The target is an HTH (helix-turn-helix) domain-containing protein from Paracoccus: MPYEPNGPGWKRGATSADAAAKIAPRAETLRQMALDALRAAGEPMTADEIAARLRMDRLSIRPRISELKSAGRVVDSGQRGKTQAGKNAVRWRIAGAGGANHG

The starting binder is a nanobody (VHH), numbered sequentially along its chain: QVQLQESGGGLVQAGGSLRLSCAVSGIISRYYIVYWYRQAPGKQRELVAIISGSGSSAYADSAKGRFTISRDNTKNTVYLQMDNLKPEDTAVYYCNARVGRSDYWGQGTQVTVSS

Co-folded model of the target and the binder:
């Protein structure tokens, strides 16, 4: 997995329960955070990789990625990654940026 | 290189307030995400709050309603305003930033809340 699981907040309980559990931000906020995560990474990521970087529940983030795709804000980068369950998944990039580089 | 330095911790009575700062240096991008964690004695480190590059934020349940995370990009500093502090908030507070694929941590600042 490209996500680094060793951070103190990325333990089983911290990721799934503490970061995302009880009051999720509004969907608009989550969409912006997903875009910010892609900018922070400087490389394409799957929805699950984005969720992991945000320390948020993947079920909260996956619909936001679908919404961003439908709105034209993210596009298929041509790269593939894995879901948390190990299945193939699109790695998304921010639309209009080309192959995004770290700045 | 990338360095994070926390400040603002100290001893405060229950019900009081503290403002923690996380000064970030050595990062060129403005898009880095900052996380505040805390670790109490004998407990695992837990996430308290997160702020993204655009200023969007989210909180753990234990922090909601009492803590506010914010950032000042002109100073490359992230703040954690902690109000209505309780003895169970006693912990070392750490800021963390993920840049690319690397995590960077501050040394921590002690917060002690007396009853």
């Amino acid at each position: 997995m490209p996500y680094e699981p060793n951070g103190p907040g990325w333990k089983r309980g911290a990721t799934s329960a503490d970061a995302a559990a009880k009051i999720a931000p509004r969907a608009e906020t989550l969409r912006q955070m997903a875009l910010d995560a892609l900018r922070a990474a400087g490389e394409p990521m799957t929805a699950d990789e984005i969720a992991a970087r945000l320390r948020m529940d993947r079920l909260s983030i996956r619909p936001r990625i679908s919404e961003l795709k439908s709105a034209g804000r993210v596009v298929d980068s041509g790269q593939r990654g894995k879901t948390q369950a190990g299945k193939n998944a699109v790695r998304w990039r921010i639309a209009g940026a080309g192959g995004a580089n770290h700045g | 290189q990338v360095q994070l330095q926390e400040s603002g911790g100290g001893l405060v009575q229950a019900g009081g307030s503290l403002r923690l700062s996380c000064a970030v240096s050595g990062i060129i991008s403005r898009y880095y995400i900052v996380y505040w964690y805390r670790q109490a004695p004998g407990k695992q480190r837990e996430l308290v709050a997160i702020i993204s590059g655009s200023g969007s934020s989210a909180y753990a349940d234990s922090a909601k309603g009492r803590f506010t995370i914010s950032r000042d990009n002109t100073k490359n500093t992230v703040y954690l305003q902690m109000d209505n502090l309780k003895p169970e908030d006693t912990a070392v507070y750490y800021c963390n930033a993920r840049v690319g694929r690397s995590d960077y941590w501050g040394q921590g600042t002690q917060v002690t809340v007396s009853s």

The site is largely helical. The nanobody's CDR2 lies against the target's Gln32, Met33 and Asp36, while CDR1 covers Ala37, Arg39 and Ala40. CDR3 reaches the target's Glu43, Arg53 and Arg55, and Arg55 also meets the nanobody framework. None of these binders has been made or assayed, so every structure and outcome here is computed.

What does G100R do in CDR3? The variant comes out ahead in the prediction and becomes the best design so far. The binder's Gly100 forms a hydrogen bond to the target's Arg53 through its backbone, and arginine keeps that bond as the pose shifts. Replacing glycine may restrain the loop, but the contacts alone do not explain the gain.

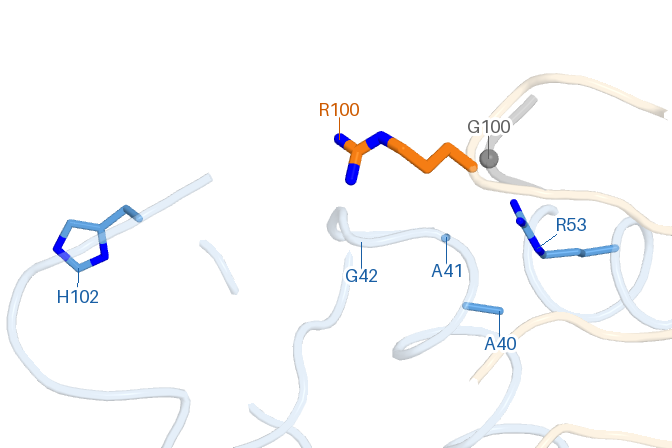
G100R near the target's Ala40, Gly42 and Arg53, with the old residue in gray, the new one in orange and target residues in blue. Here and below, any dashes link polar atoms that lie close in one sampled model; the discussion ignores those that don't recur across predictions.

How does Y31E + V99Y fare on top of that? Predicted binding is stronger, and both substitutions are carried forward. In CDR1, Glu31 rests against the target's Arg39 as tyrosine did, now offering a complementary charge, although no salt bridge appears. In CDR3, Val99 only grazed the target's Arg53, whereas the larger Tyr99 lies against Ala40. The pose moves, and the binder's Arg100 gains hydrogen bonds to the backbone of the target's Arg39 and Ala40. Either substitution, or both, could be responsible.

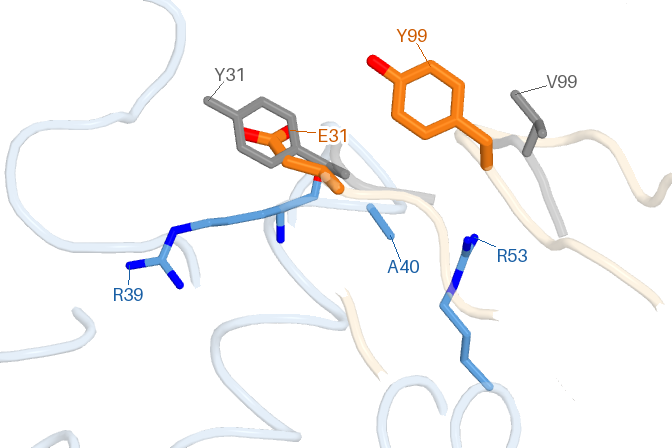
Y31E + V99Y with the target's Arg39, Ala40 and Arg53.

What happens with S54H + R101V? This variant ranks far lower and is dropped. Ser54 in CDR2 touches the target's Gln32 and hydrogen-bonds to Asp36 through both side chain and backbone. Histidine keeps a bond to Asp36 but loses the backbone one, and leans on Asp36 and Arg39 as the pose shifts. In CDR3, Val101 cannot replace the salt bridge from Arg101 to the target's Glu43. Crowding at 54 and the lost charge pair are both plausible costs.

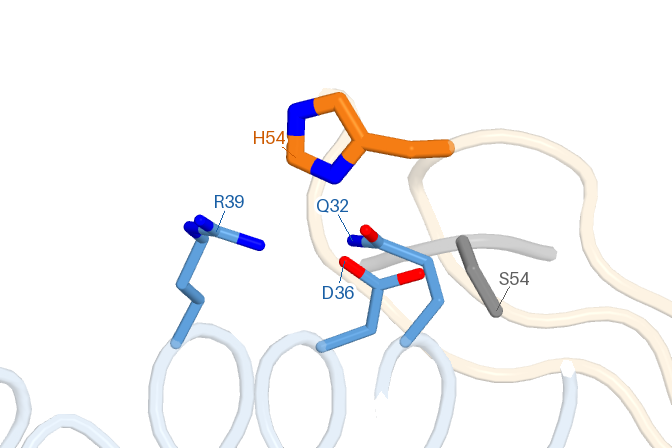
S54H with the target's Gln32, Asp36 and Arg39.

What about S52T, which adds a methyl group in CDR2? The predicted effect is positive, and this becomes the best design so far. Threonine retains serine's hydrogen bond and packing with the target's Asp36 and also reaches Met33. That extra nonpolar contact probably explains the gain, which comes even though the shifted pose costs the binder's Ser54 its backbone bond to Asp36 and Arg100 some of its bonds to the target backbone.

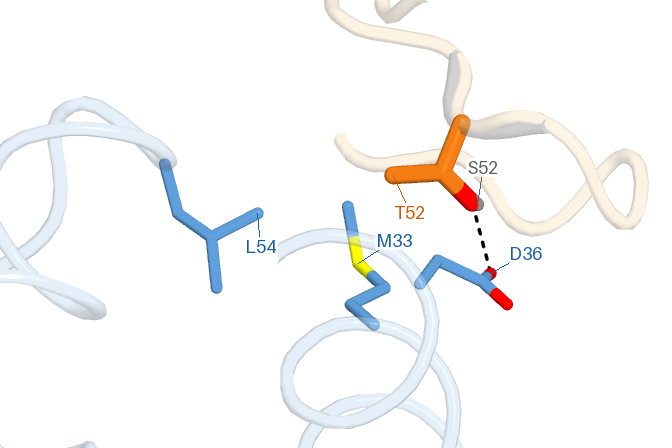
S52T with the target's Met33, Asp36 and Leu54, the old binder laid onto the new pose.

Does Y99F, removing a hydroxyl in CDR3, make a difference? The ranking is essentially unchanged, so tyrosine stays. In the current pose, the binder's Tyr99 only brushes the target's Ala40 and Arg53, while phenylalanine settles against Ala40 after a shift. The hydroxyl seems to contribute little.

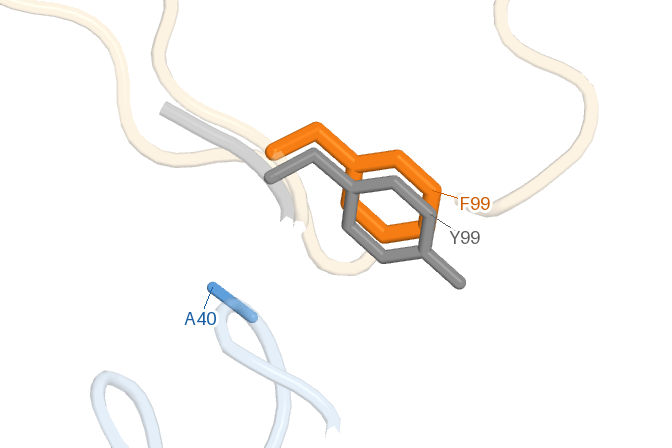
Y99F beside the target's Ala40.

Where does S56A + R98I land? It comes out level in the prediction and is not kept. With the pose shifted, CDR2 position 56 trades contact with the target's Met33 for Gln32. In CDR3, isoleucine removes a positive charge close to the target's Arg53 and Arg55, but also gives up Arg98's packing against Arg53. The binder's Arg100 regains a bond to the target's Arg39 backbone. Relieved repulsion and lost packing may cancel, though the paired substitutions leave that open.

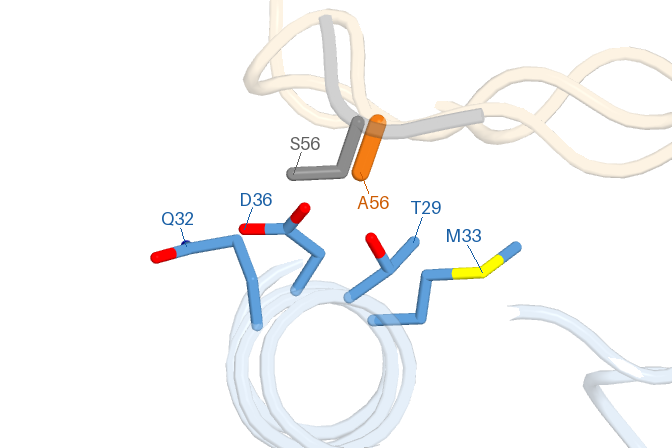
S56A with the target's Thr29, Gln32, Met33 and Asp36.

What follows when D103N neutralizes a CDR3 charge? Predicted binding is about the same, and aspartate is retained. The binder's Asp103 forms a salt bridge with the target's Arg55, whereas asparagine, in a shifted pose, only skims Arg55, Tyr3 and Glu4. The bridge apparently adds little overall, perhaps because pairing charges means stripping water from both.

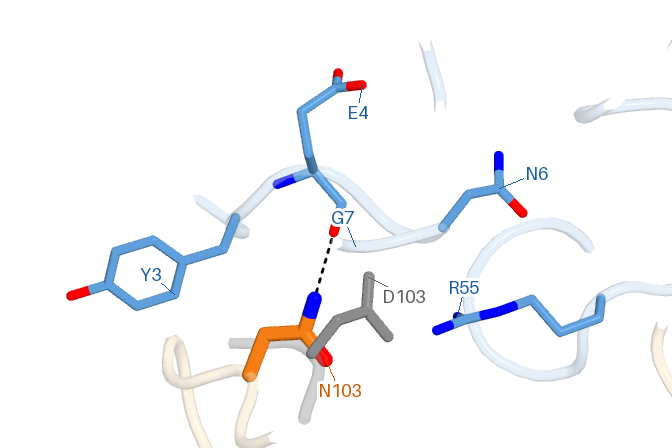
D103N with the target's Tyr3, Glu4 and Arg55.

How does the neighboring substitution Y104I compare? The calculation has no real preference, and the best design so far stands. Neither side chain at this CDR3 position makes lasting contact with the target. The pose moves and the binder's Arg100 picks up a bond to the target's Arg39 backbone, with no evident benefit.

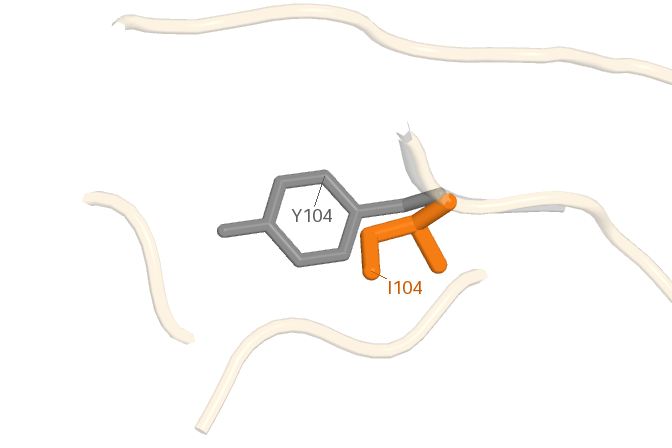
Y104I, with the old binder laid onto the new pose and no target residue close enough to draw.

What does the charge reversal R100E do? It is disfavored by the calculation, so arginine remains. The binder's Glu100 preserves the backbone hydrogen bonds to the target's Ala40 and Arg53, but loses arginine's packing on Gly42. That points to a role for the side chain itself. A negative charge may also sit poorly near the target's Glu43 and the carbonyl oxygens at the end of the helix.

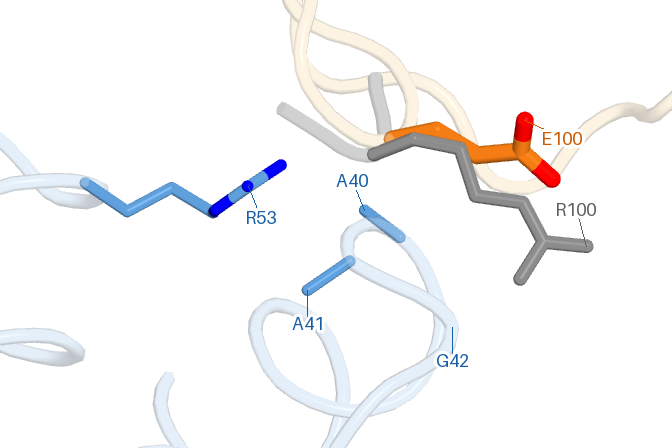
R100E with the target's Ala40, Ala41, Gly42 and Arg53.

What is the effect of S54T + D103S? The variant ranks about even and is set aside. As the pose shifts, Thr54 in CDR2 keeps a hydrogen bond to the target's Asp36 and rests on that residue instead of Gln32. Ser103 in CDR3 has no persistent target contact. A small hydroxyl side chain appears to suffice at 54, and the salt bridge to the target's Arg55 again looks dispensable.

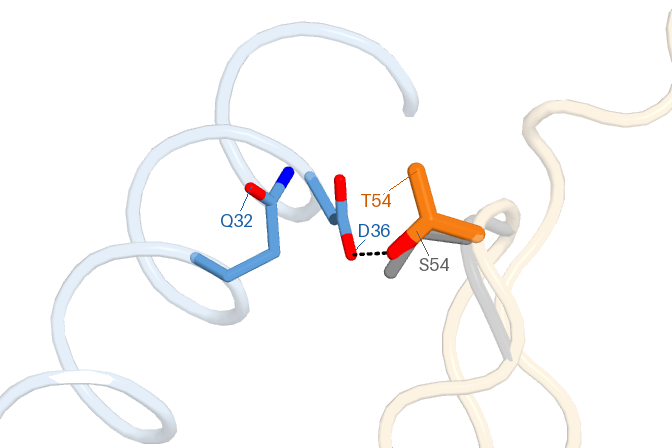
S54T with the target's Gln32 and Asp36, the old binder laid onto the new pose.

Do the larger side chains of S57F + N96Q change anything? The predicted effect is neutral, and neither is adopted. Ser57 in CDR2 lies at the fringe of the interface, and despite a shift in pose, phenylalanine likewise makes only glancing contact with the target's Thr29 and Met33. In CDR3, Gln96 hydrogen-bonds to the target's Arg55 just as asparagine does. The added bulk finds little new to hold.

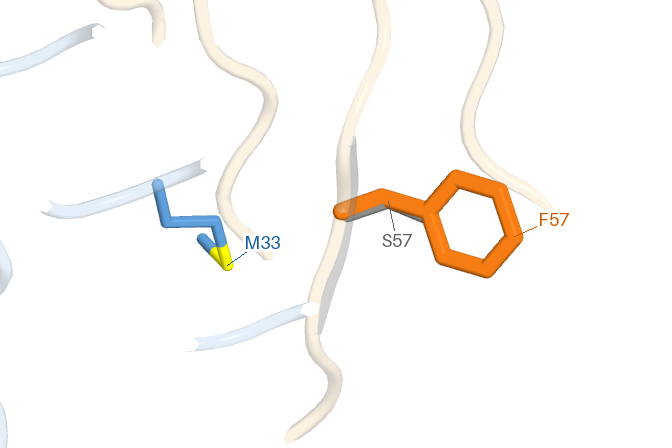
S57F near the target's Met33, the old binder laid onto the new pose.

How does R100L + R101N, replacing adjacent CDR3 arginines, turn out? It comes out behind in the prediction and is discarded. Leu100 keeps the backbone bonds to the target's Ala40 and Arg53 but, like glutamate, loses the contact with Gly42. Asn101 hydrogen-bonds to the target's Glu43 and Arg53 in place of the salt bridge to Glu43. Neutral side chains may suit this acidic spot less well, but the cost cannot be divided between the two positions.

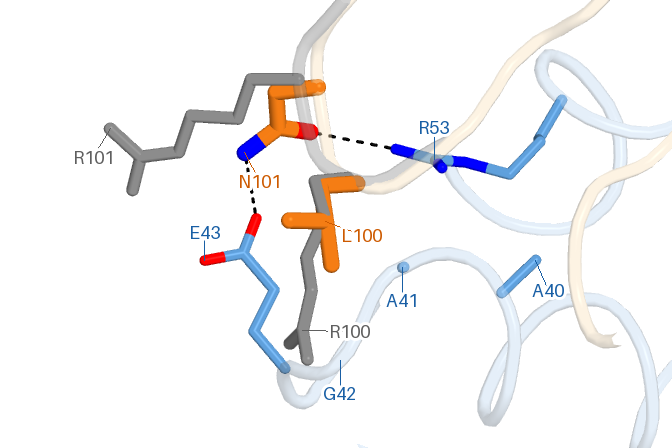
R100L + R101N with the target's Ala40, Gly42, Glu43 and Arg53, the old binder laid onto the new pose.

And a small polar residue in CDR3, with Y104T? Predicted binding barely moves, so Tyr104 stays. Threonine, like tyrosine and isoleucine, has no stable contact with the target. Elsewhere, the binder's Ser54 regains its backbone bond to the target's Asp36, while Arg100 loses its bond to the target's Arg53. Position 104 seems to have little say in the interface.

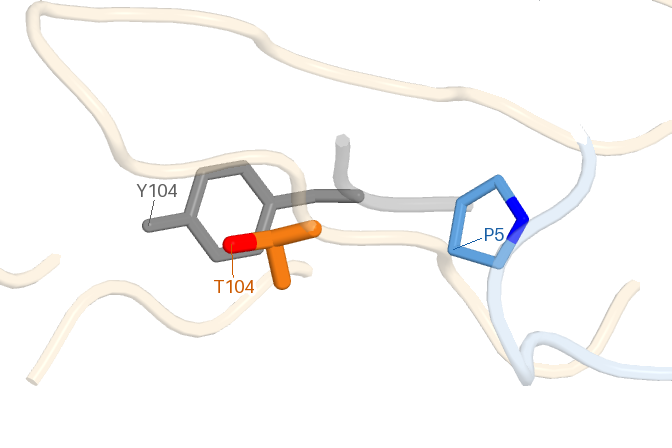
Y104T with the target's Pro5.

What comes of Y35F in CDR1? It ranks alongside the best design so far without replacing it. Phenylalanine cannot make tyrosine's hydrogen bond to the backbone of the target's Arg53, but it stays against Arg55 and adds contact with Leu54. The binder's Arg98 and Arg100 gain bonds to the target backbone, while its Ile33 and Leu47 lose some packing. These changes may roughly offset one another.

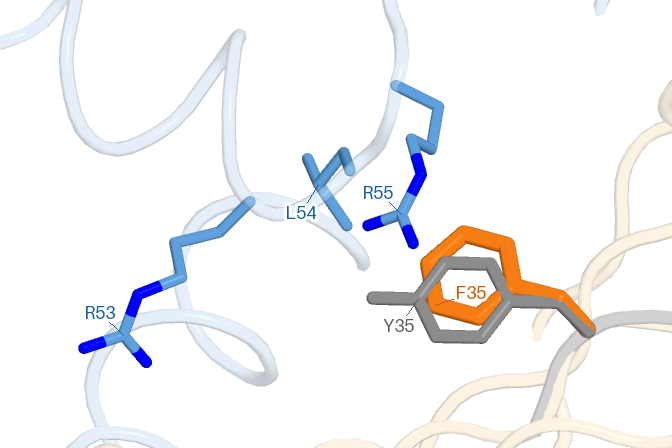
Y35F with the target's Arg53, Leu54 and Arg55, the old binder laid onto the new pose.

How does S54K play out in CDR2? Predicted binding is weaker, and serine is kept. Lysine might be expected to pair with the target's Asp36, but it only lies against it, losing serine's hydrogen bond and bringing a positive charge close to the target's Arg39. Histidine also reached Arg39, whereas threonine did not, which suggests that this position suits a short hydrogen-bond donor.

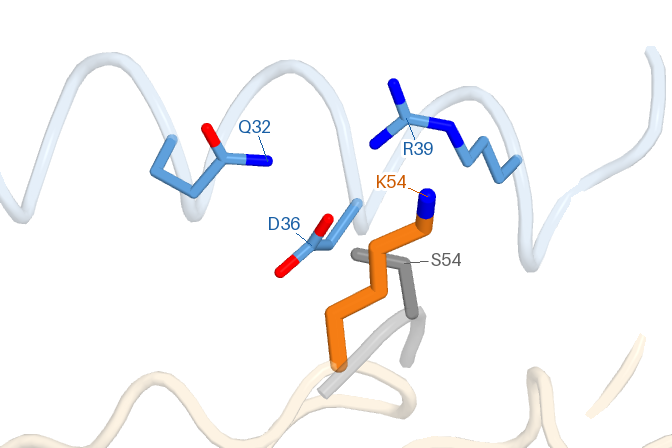
S54K with the target's Gln32, Asp36 and Arg39.

What does an aromatic ring do in CDR2, with S56F? The calculation rates it about equal, and it is not carried forward. Serine touches the target's Met33, while phenylalanine spreads across Thr29, Gln32 and Met33. The pose shifts, and the binder's Ser54 and Arg100 recover hydrogen bonds. The contacts do not explain why this richer interface brings no predicted gain.

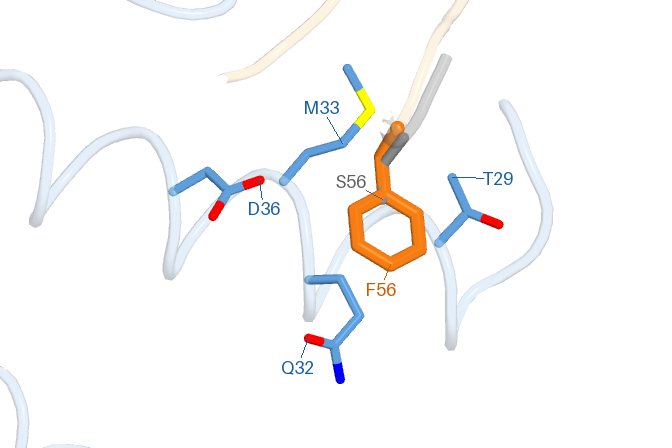
S56F with the target's Thr29, Gln32, Met33 and Asp36.

The best design overall carries Y31E + S52T + V99Y + G100R and ranks far higher than the starting nanobody, with a confidently predicted interface: QVQLQESGGGLVQAGGSLRLSCAVSGIISREYIVYWYRQAPGKQRELVAIITGSGSSAYADSAKGRFTISRDNTKNTVYLQMDNLKPEDTAVYYCNARYRRSDYWGQGTQVTVSS

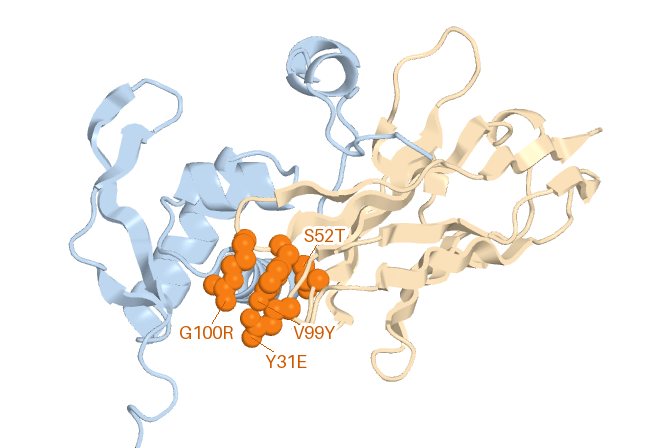
The final complex, with the target in pale blue, the binder in pale orange and the side chains that differ from the start as orange spheres.

Against this target, the predictions favor small hydroxyl side chains facing Asp36: threonine at binder position 52, where it also reaches Met33, and serine or threonine at 54. They favor arginine at 100, beside the target's Ala40 and Gly42, and designs that retain Arg101 opposite Glu43, although 101 is never changed alone. Glu31 by the target's Arg39 and an aromatic residue at 99 near Ala40 are supported as a pair.

The modelled interface also rests on the binder's Ile33, Leu47 and Ile50, which cover nonpolar parts of the site, and on Tyr37, which hydrogen-bonds to the target's Arg55, though none of these is varied. Binder positions 56, 57, 103 and 104 look tolerant, as does the loss of the hydroxyl at 35 or 99. The predictions argue against lysine, and possibly other bulky residues, at 54, against a negative charge at 100, and against giving up both arginines at 100 and 101.